User: This site poses a mixed problem. The target's helices show greasy side chains, including aromatic ones, with acids and lysines set among them. A binder has to cover the oily patches while giving the charges suitable partners. The target is a hemerythrin family protein from Campylobacter, and the binder is a nanobody, which mainly uses three loops, CDR1 to CDR3.

Target sequence: MFELAAKVEHIFDKPVHRDEIKALLADFFNYMKYHFDDEEKYMQFIRYPDFERHRQIHKEIIQSMIKIIQNIKTTNDLKEKLYIMVKNGF
Starting binder, the first template: EVQLVESGGGLVQPGGSLRLSCVGSGRIFRISTLGWYRQAPGQEPEFLARILIEVLTEYADSVKGRFTISRDLAKSTVYLQMDYLKPEDTAVYYCNARNYLRRLDAWGQGTQVTVSS

Here is the predicted structure of the unmutated complex.
């Protein structure tokens, strides 16, 4: 969280092109997806009772990430989306 | 150590097709934007295609409609299907796995594609 939050805040300290913003957002989401996959593997291994519900939540988050990347138009869009994700505990 | 290995290059006639493969580590492929670039002698490297997240893809205008990027995470492989090849597609083709937030920028050694009669 802290390292990621610092990198997100650094993005807003300088002008960046939309293509760079999209690539950085994809980097963040790919790392988060990897974390989801690891968590699901562990839950499946221990036969966690709510595994299927939890996995469905991860799928919905991944779909939301894809939509965010597809719809990034400005630096302000990126800031708003990343703020919401950090606030919600990604 | 990250290792990416391209294959599938070769000599092909104009109008032909080739499928390039790039094998790497599964962890790298799951956290990375995966892409293909090419470089002809005396020219700057050219972006061709990338997978940003899941199935979200982007293509350079010069290859859109002719090239298709795909991946198989179970095999730790990314592919570039190249159709309707032209002499100007002659180059060394490189795969790339990149995540700048994780300071990852891995390249293969390249595979030669030659389109000639």
């Amino acid at each position: 969280m802290f390292e990621l939050a610092a990198k997100v805040e650094h993005i807003f300290d300088k002008p960046v092109h939309r293509d760079e913003i999209k690539a950085l957002l994809a980097d963040f989401f790919n790392y988060m997806k990897y974390h989801f996959d690891d968590e699901e593997k562990y839950m499946q291994f221990i036969r966690y009772p709510d595994f299927e519900r939890h996995r469905q939540i991860h799928k919905e988050i991944i779909q939301s990430m894809i939509k965010i990347i597809q719809n990034i138009k400005t630096t302000n869009d990126l800031k708003e989306k990343l703020y919401i994700m950090v606030k919600n505990g990604f | 150590e990250v290792q990416l290995v391209e294959s599938g290059g070769g000599l092909v006639q104009p109008g032909g097709s080739l499928r390039l493969s790039c094998v790497g580590s599964g962890r790298i492929f799951r956290i990375s934007t995966l892409g293909w670039y090419r470089q002809a002698p005396g020219q700057e490297p050219e972006f061709l295609a990338r997978i940003l997240i899941e199935v979200l893809t982007e293509y350079a205008d010069s290859v859109k409609g002719r090239f298709t990027i795909s991946r198989d995470l179970a095999k730790s492989t990314v592919y570039l299907q190249m159709d309707y090849l032209k002499p100007e597609d002659t180059a060394v083709y490189y795969c790339n796995a990149r995540n700048y937030l994780r300071r990852l920028d891995a390249w293969g050694q390249g595979t030669q594609v030659t389109v000639s009669s």

Model: Residue numbers simply count along each sequence. Everything I say about structure or binding is computed, from predicted complexes judged at their interface, and not measured. The starting binder has no reliably predicted placement on the target, so its contacts can't be listed yet.

User: Take I53W in CDR2 with Y100F in CDR3. The first enlarges a greasy side chain; the second removes a hydroxyl. Are they predicted to hurt binding?

Model: Yes, the pair is predicted to hurt it, so the template stays as it is. Neither new residue gains a dependable placement, and without contacts the cause stays open.

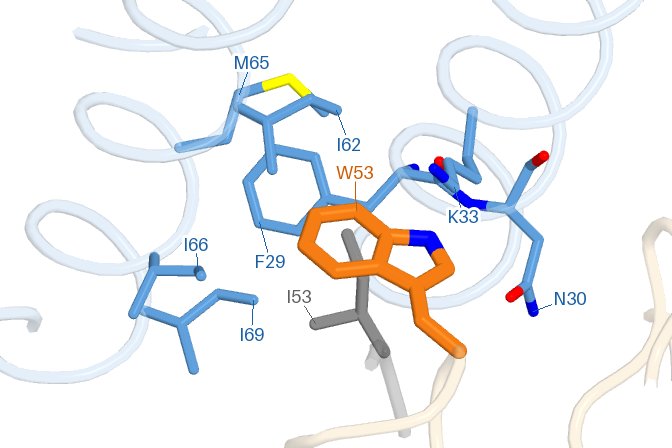
The I53W substitution, with the old side chain gray, the new one orange and target residues blue, including Phe29, Lys33, Met65 and Ile69. Throughout, dashed lines are the polar contacts of just the one model drawn; a bond that most other predictions lack is treated as absent in the text.

User: Good or bad for predicted binding: I53E with R98N? One puts an acid in CDR2, the other takes a positive charge out of CDR3. The old contacts are still unknown.

Model: Bad, by prediction, and the template is unchanged. The placement remains unreliable. One possible reason is that losing an arginine's charge suits a site with several acids poorly, but the two changes can't be separated.

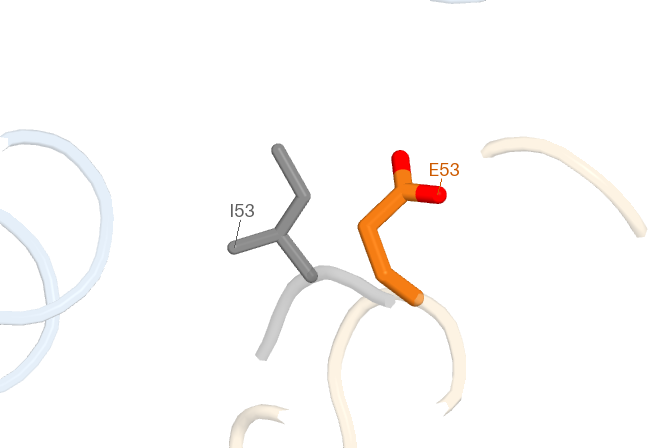
The I53E substitution, with the old binder laid onto the new pose and no target residue close enough to be drawn.

User: Tell me whether a triple candidate in CDR2, L52N, I53F and L56P, affects how the binder is predicted to bind. Again, no old contacts can be given.

Model: It seems to: predicted binding weakens, and the template stands. No trustworthy contacts appear. Two leucines give way to a polar residue and a proline, so lost greasy surface may contribute, though that is only an inference.

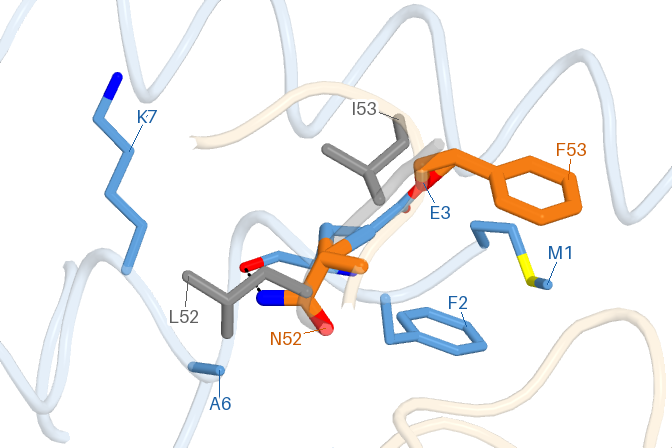
The I53F and L52N substitutions, with the old binder laid onto the new pose, near target residues Met1, Phe2, Glu3, Ala6 and Lys7.

User: Now CDR3: Y100S with L101F. A large aromatic shrinks to a small polar residue while its neighbour becomes aromatic. The old contacts are unknown. What is the expected affinity change?

Model: None to speak of, so the template is kept. Yet contacts can now be read. Ser100 hydrogen-bonds to the target's Asp27 through both its backbone and its side chain, and Phe101 lies against Lys7, Ile11, Asp27, Phe28 and Tyr31. An aromatic at 101 seems to suit this greasy patch, but the contacts don't explain why the candidate only matches the template.

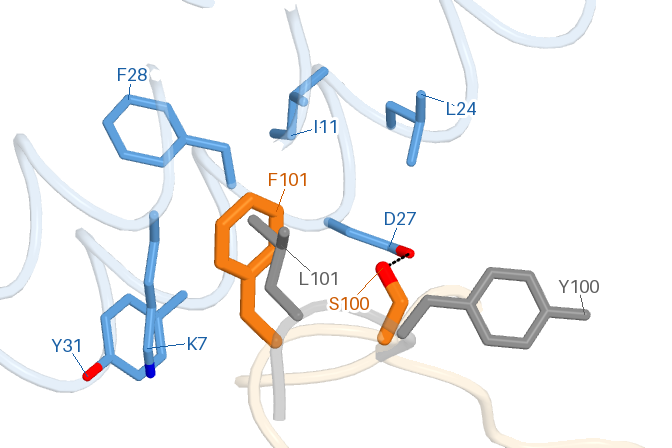
The L101F and Y100S substitutions beside target residues Lys7, Ile11, Leu24, Asp27, Phe28 and Tyr31.

User: Keep Tyr100 and try L101W with R102L, again from a template without readable contacts. What is your best estimate: does this strengthen, weaken or preserve binding?

Model: It strengthens it, by this estimate, and the candidate becomes the template. Trp101 is predicted to cover Lys7, Val8, Ile11, Asp27 and Phe28, and its side chain hydrogen-bonds to the backbone of Leu24. Leu102 rests on the target's Tyr31. More greasy surface at both positions is a likely reason, with the credit shared.

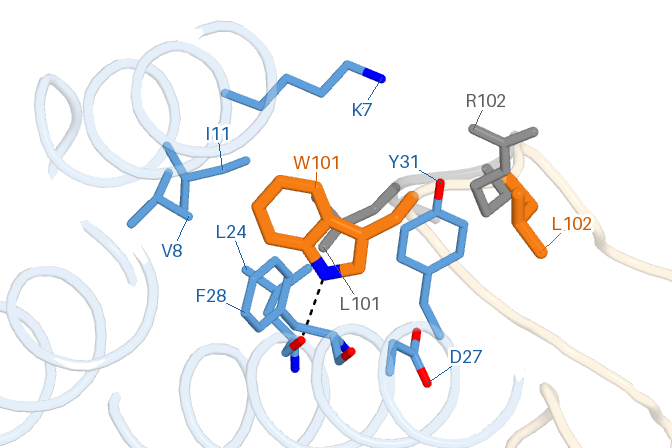
The L101W and R102L substitutions beside target residues Lys7, Val8, Ile11, Leu24, Asp27, Phe28 and Tyr31.

User: In this template, CDR1's Arg30 forms a salt bridge with the target's Asp37. Tyr100 lies against Leu24, and its backbone hydrogen-bonds to Asp27. Comment on whether R30K with Y100S favours predicted binding.

Model: It disfavours binding, by prediction, and the template stays. Lys30 keeps the positive charge but sits only loosely near Asn30, Lys33 and Asp37. Ser100 keeps the backbone bond to Asp27 and adds one from its side chain, but loses Leu24. Ile53 also gains contact with Asn30. The lost salt bridge and the lost aromatic bulk are both plausible causes.

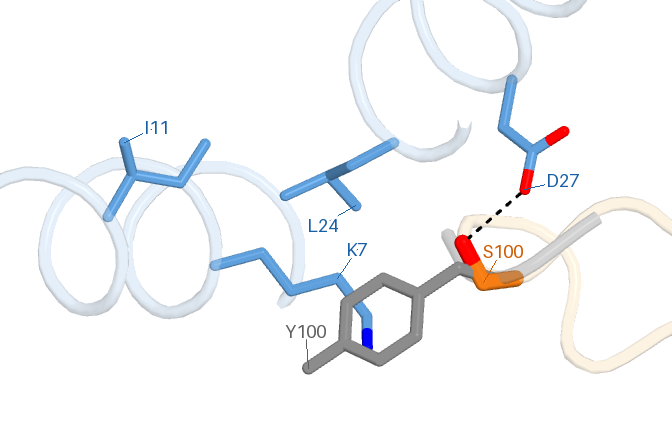
The Y100S substitution beside target residues Lys7, Ile11, Leu24 and Asp27.

User: Thr33 in CDR1 hydrogen-bonds to the target's Asp27, and Arg50 in CDR2 sits loosely near Asp19 and Ala23. Would T33H with R50Y be predicted to hurt binding?

Model: Yes, and by a large margin. The template stays, and the candidate loses its reliable placement, so no new contacts can be given. Both changes alter size, and R50Y also removes a positive charge near an acid. Either could be responsible.

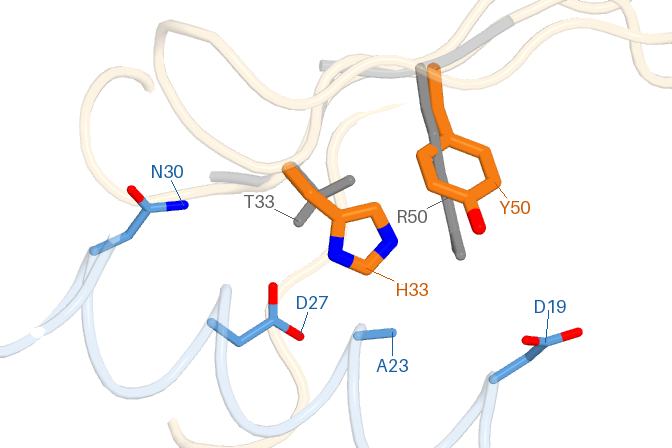
The T33H and R50Y substitutions near target residues Asp19, Ala23, Asp27 and Asn30.

User: Two CDR2 residues next. Leu52 covers the target's Lys22 and Ala26, with a backbone hydrogen bond to Asn30. Glu54 forms a salt bridge with Lys33 and touches Ile66. Good or bad for predicted binding: L52N with E54N?

Model: Bad, and strongly so by prediction. The template is kept, and the candidate has no dependable placement. Asparagine is less greasy than leucine and lacks glutamate's charge, so the pair probably gives up both kinds of contact at once.

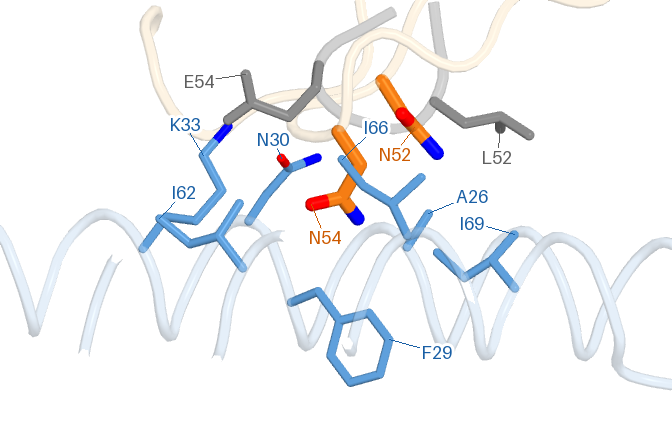
The E54N and L52N substitutions, with the candidate laid onto the template's pose, near target residues Ala26, Asn30, Lys33, Ile62 and Ile66.

User: Tell me whether T33I with W101Y affects predicted binding. Thr33 still has its hydrogen bond to Asp27, and Trp101 has the broad contacts you described, including the bond to Leu24's backbone.

Model: It seems to: predicted binding improves, and this is the new template. Ile33 swaps the hydrogen bond for contact with the target's Ala23 and Ala26. Tyr101 touches Lys7, Leu24, Asp27, Phe28 and Tyr31, and hydrogen-bonds to His10. Elsewhere, Ile53 reaches Met65 and Arg98 forms a salt bridge with Asp27. A greasy residue facing two alanines is a sensible match, but its share of the gain is unknown.

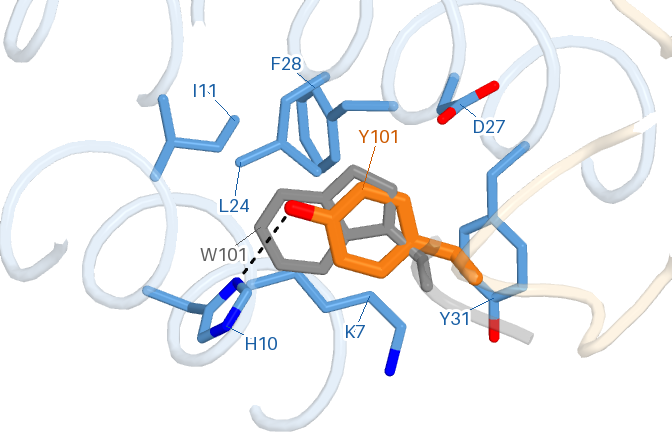
The W101Y substitution beside target residues Lys7, His10, Ile11, Leu24, Asp27, Phe28 and Tyr31.

User: Here is a milder-looking CDR2 candidate: L52I, E54Q and L56I. Leu52 touches Lys22 and Ala26 and has its backbone bond to Asn30. Glu54 pairs with Lys33 and touches Ile62 and Ile66. Leu56 lies along Ile66, Ile69 and Gln70. What is the expected affinity change?

Model: A decrease, and a large one. The template stays, and the reliable placement is gone. Glutamine is close to glutamate in size but carries no charge, so losing the partner for the target's Lys33 may matter. The leucine-to-isoleucine changes keep the greasy character but alter the shape, and their part can't be ruled out.

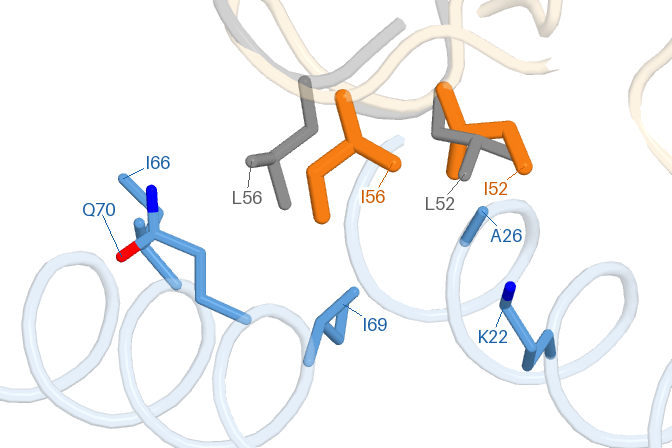
The L56I and L52I substitutions near target residues Lys22, Ala26, Ile66, Ile69 and Gln70.

User: Now R30Y, I53L and Y101F together. Arg30 has a salt bridge with the target's Asp37 and a backbone bond to Lys33. Ile53 touches Phe29, Lys33 and Met65. Tyr101 has the contacts you just listed, including the bond to His10. Could you estimate whether this strengthens, weakens or preserves binding?

Model: It strengthens binding, by this estimate, and the candidate becomes the template. Tyr30 keeps the backbone bond and lies against Lys33, while the binder's Arg27 now pairs with Asp37. Leu53 touches Phe29, Asn30, Lys33, Met65 and Ile69. Phe101 gives up the His10 bond but covers Leu4, Lys7, Val8, Ile11, Asp27, Phe28 and Tyr31, with a backbone bond to Lys7. Arg50 also gains a side-chain bond to Asp19's backbone, and Leu52 trades Lys22 for Ala23, while Glu58 loses a salt bridge with Lys22. Wider greasy contact probably helps, but the three changes can't be ranked.

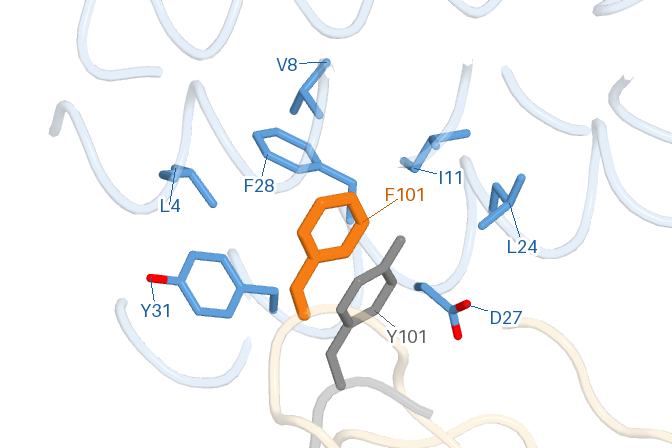
The Y101F substitution beside target residues Leu4, Val8, Ile11, Leu24, Asp27, Phe28 and Tyr31.

User: Comment on whether L53K with L56I favours predicted binding. Leu53 has the five contacts you just gave, and Leu56 touches the target's Ile69 and Gln70.

Model: It disfavours binding, by a wide margin in the prediction. The template stays, and no dependable placement survives. Lys53 would put a positive charge among greasy residues and near the target's own Lys33, which is a likely problem, though L56I came along with it.

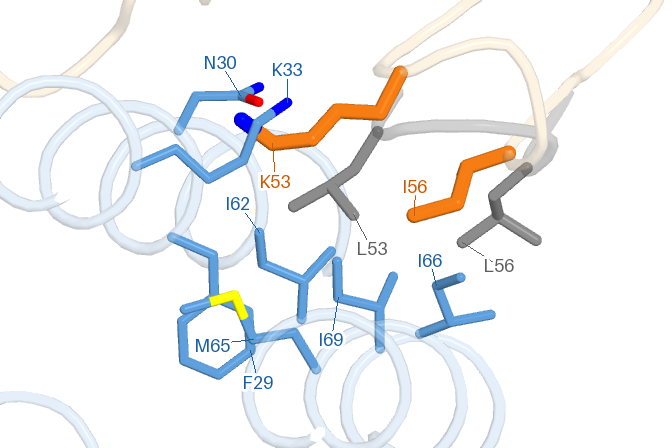
The L53K and L56I substitutions, with the candidate laid onto the template's pose, near target residues Phe29, Lys33, Met65, Ile66 and Ile69.

User: Consider R50Q, L102P and R103I. Arg50 hydrogen-bonds to the backbone of the target's Asp19, and Leu102 touches Tyr31 and Tyr34. Arg103 forms a salt bridge with Glu3 while lying against Lys7, a like charge. Is binding predicted to suffer?

Model: Yes, severely. The template is retained, and the new residues have no reliable contacts. The candidate removes two positive charges, one of them paired with Glu3, which may cost more than the relief from Lys7 returns. L102P clouds the picture.

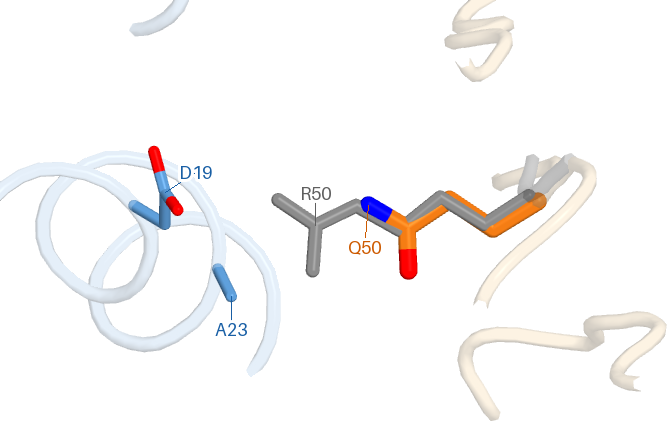
The R50Q substitution, with the candidate laid onto the template's pose, near target residues Asp19 and Ala23.

User: Good or bad for predicted binding: Y30L, E58K and F101R? Tyr30 lies against the target's Lys33 and has a backbone bond to it. Glu58 is only loosely near Lys22. Phe101 fills the patch from Leu4 to Tyr31 and has its backbone bond to Lys7.

Model: Bad, again by a large predicted margin, so the template holds. The placement is no longer trustworthy. Arg101 would bring charge into a largely greasy patch, and Lys58 would put like charge near Lys22. The first seems the heavier cost, given how much Phe101 touches, but that is an inference.

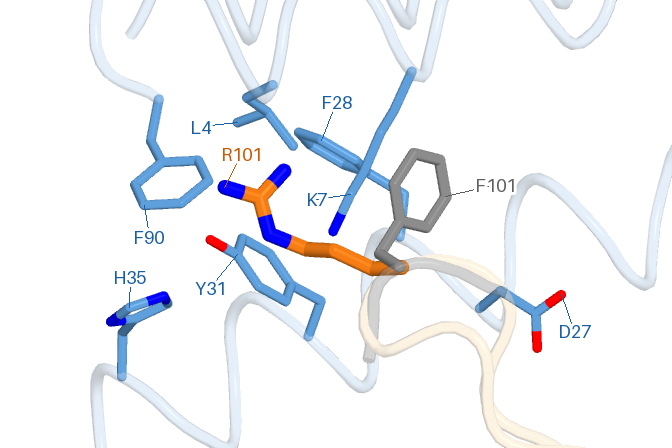
The F101R substitution, with the candidate laid onto the template's pose, near target residues Leu4, Lys7, Asp27, Phe28 and Tyr31.

User: Tell me whether Y30D with N99Y affects predicted binding. Tyr30 has the Lys33 contacts just described. Asn99 in CDR3 touches the target's Asp27 and hydrogen-bonds to its backbone.

Model: It seems to: predicted binding weakens greatly, and the template stays. Here the contacts can still be read. Asp30 now touches Tyr34 instead of Lys33, and Tyr99 still lies against Asp27 but without the hydrogen bond. Arg27 loses its salt bridge with Asp37, and Leu52 loses Ala23. In return, Glu54 touches Lys33, Glu58 pairs with Lys22, and the framework's Arg71 is no longer crowded by Lys33. The lost polar contacts probably contribute, but they don't fully account for so large a drop.

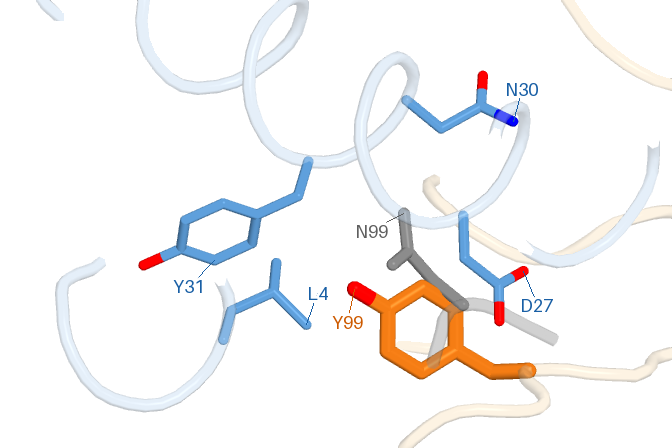
The N99Y substitution beside target residues Leu4, Asp27, Asn30 and Tyr31.

User: What is the expected affinity change for R98G with F101D? Arg98 forms salt bridges with the target's Glu20 and Asp27, and Phe101 fills its greasy patch.

Model: A decrease, and a large one. The template is kept, and no dependable placement remains. Glycine cannot pair with the two acids, and Asp101 would bring a negative charge near Asp27 in place of an aromatic ring. Both changes look unfavourable, and their shares are unknown.

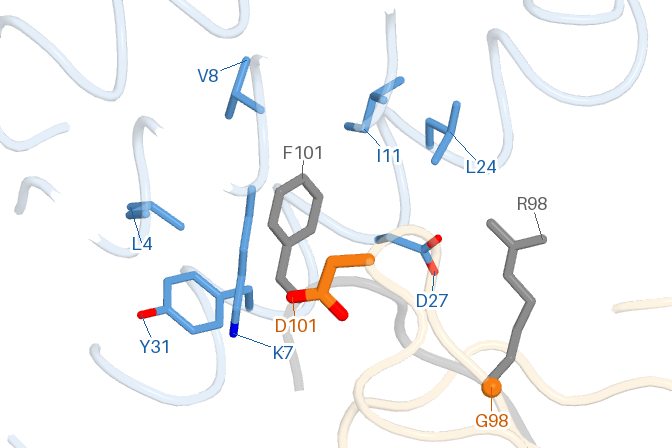
The F101D and R98G substitutions, with the candidate laid onto the template's pose, near target residues Leu4, Lys7, Val8, Ile11 and Asp27.

User: And E54Q with N99H? Glu54 pairs with the target's Lys33 and touches Ile62 and Ile66, while Asn99 has its contacts with Asp27. Does this strengthen, weaken or preserve binding, by your best estimate?

Model: It weakens binding, by this estimate, and greatly. The template stands, and the placement is lost. Gln54 cannot supply the charge that pairs with Lys33, which is a plausible cause, but the change at Asn99 may share the blame.

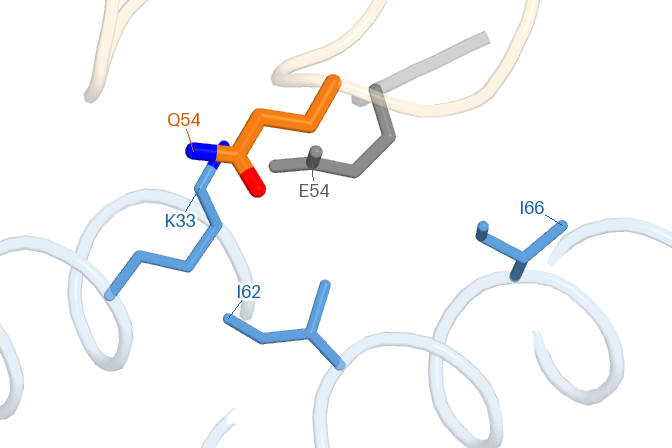
The E54Q substitution, with the candidate laid onto the template's pose, near target residues Lys33, Ile62 and Ile66.

User: So which design comes out ahead overall?

Model: The template that came from R30Y, I53L and Y101F. Against the starting binder it carries R30Y, T33I, I53L, L101F and R102L. It is predicted to bind far better than that start, with a reliably predicted placement, though real binding is untested.

Best predicted binder: EVQLVESGGGLVQPGGSLRLSCVGSGRIFYISILGWYRQAPGQEPEFLARILLEVLTEYADSVKGRFTISRDLAKSTVYLQMDYLKPEDTAVYYCNARNYFLRLDAWGQGTQVTVSS

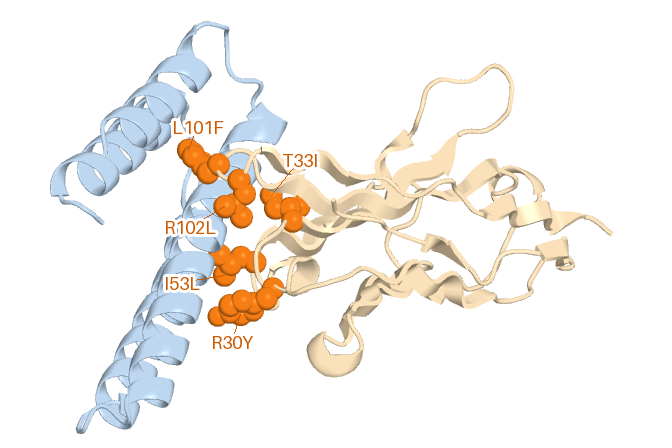
The whole complex, with the target pale blue, the binder pale orange and the side chains that differ from the start shown as orange spheres.

User: What does this target want from a binder, then?

Model: The predictions favor a greasy core ringed by matched charges. Position 101 in CDR3 is the clearest case: tryptophan, tyrosine and then phenylalanine appear in successive templates, while candidates with arginine or aspartate there fall far behind. An aromatic alone may not be enough, since Phe101 paired with Ser100 only matched the start. Leu102 adds contact with the target's Tyr31 and Tyr34.

In CDR1 and CDR2, Ile33, Leu52, Leu53 and Leu56 cover the greasy surface. Polar or charged replacements at 52 and 53 do badly in every candidate that has them, and even isoleucine at 52 or 56 appears only in candidates that do much worse, so shape may count too.

Around that core, charge should be matched. Glu54 answers the target's Lys33, and each candidate that neutralises it falls far behind. Arg98 pairs with Glu20 and Asp27, Arg103 with Glu3, and Arg27 with Asp37. Asn99 and Arg50 supply hydrogen bonds, and Tyr100 adds both aromatic contact and hydrogen bonds. Position 30 is more tolerant: arginine and tyrosine both serve in templates, while lysine, leucine and aspartate appear only in weaker candidates.

What to avoid, then, is charge in the greasy core, like charges facing each other, and the loss of a paired charge at the rim. Nearly all these lessons come from substitutions made together, so each position's own share remains uncertain.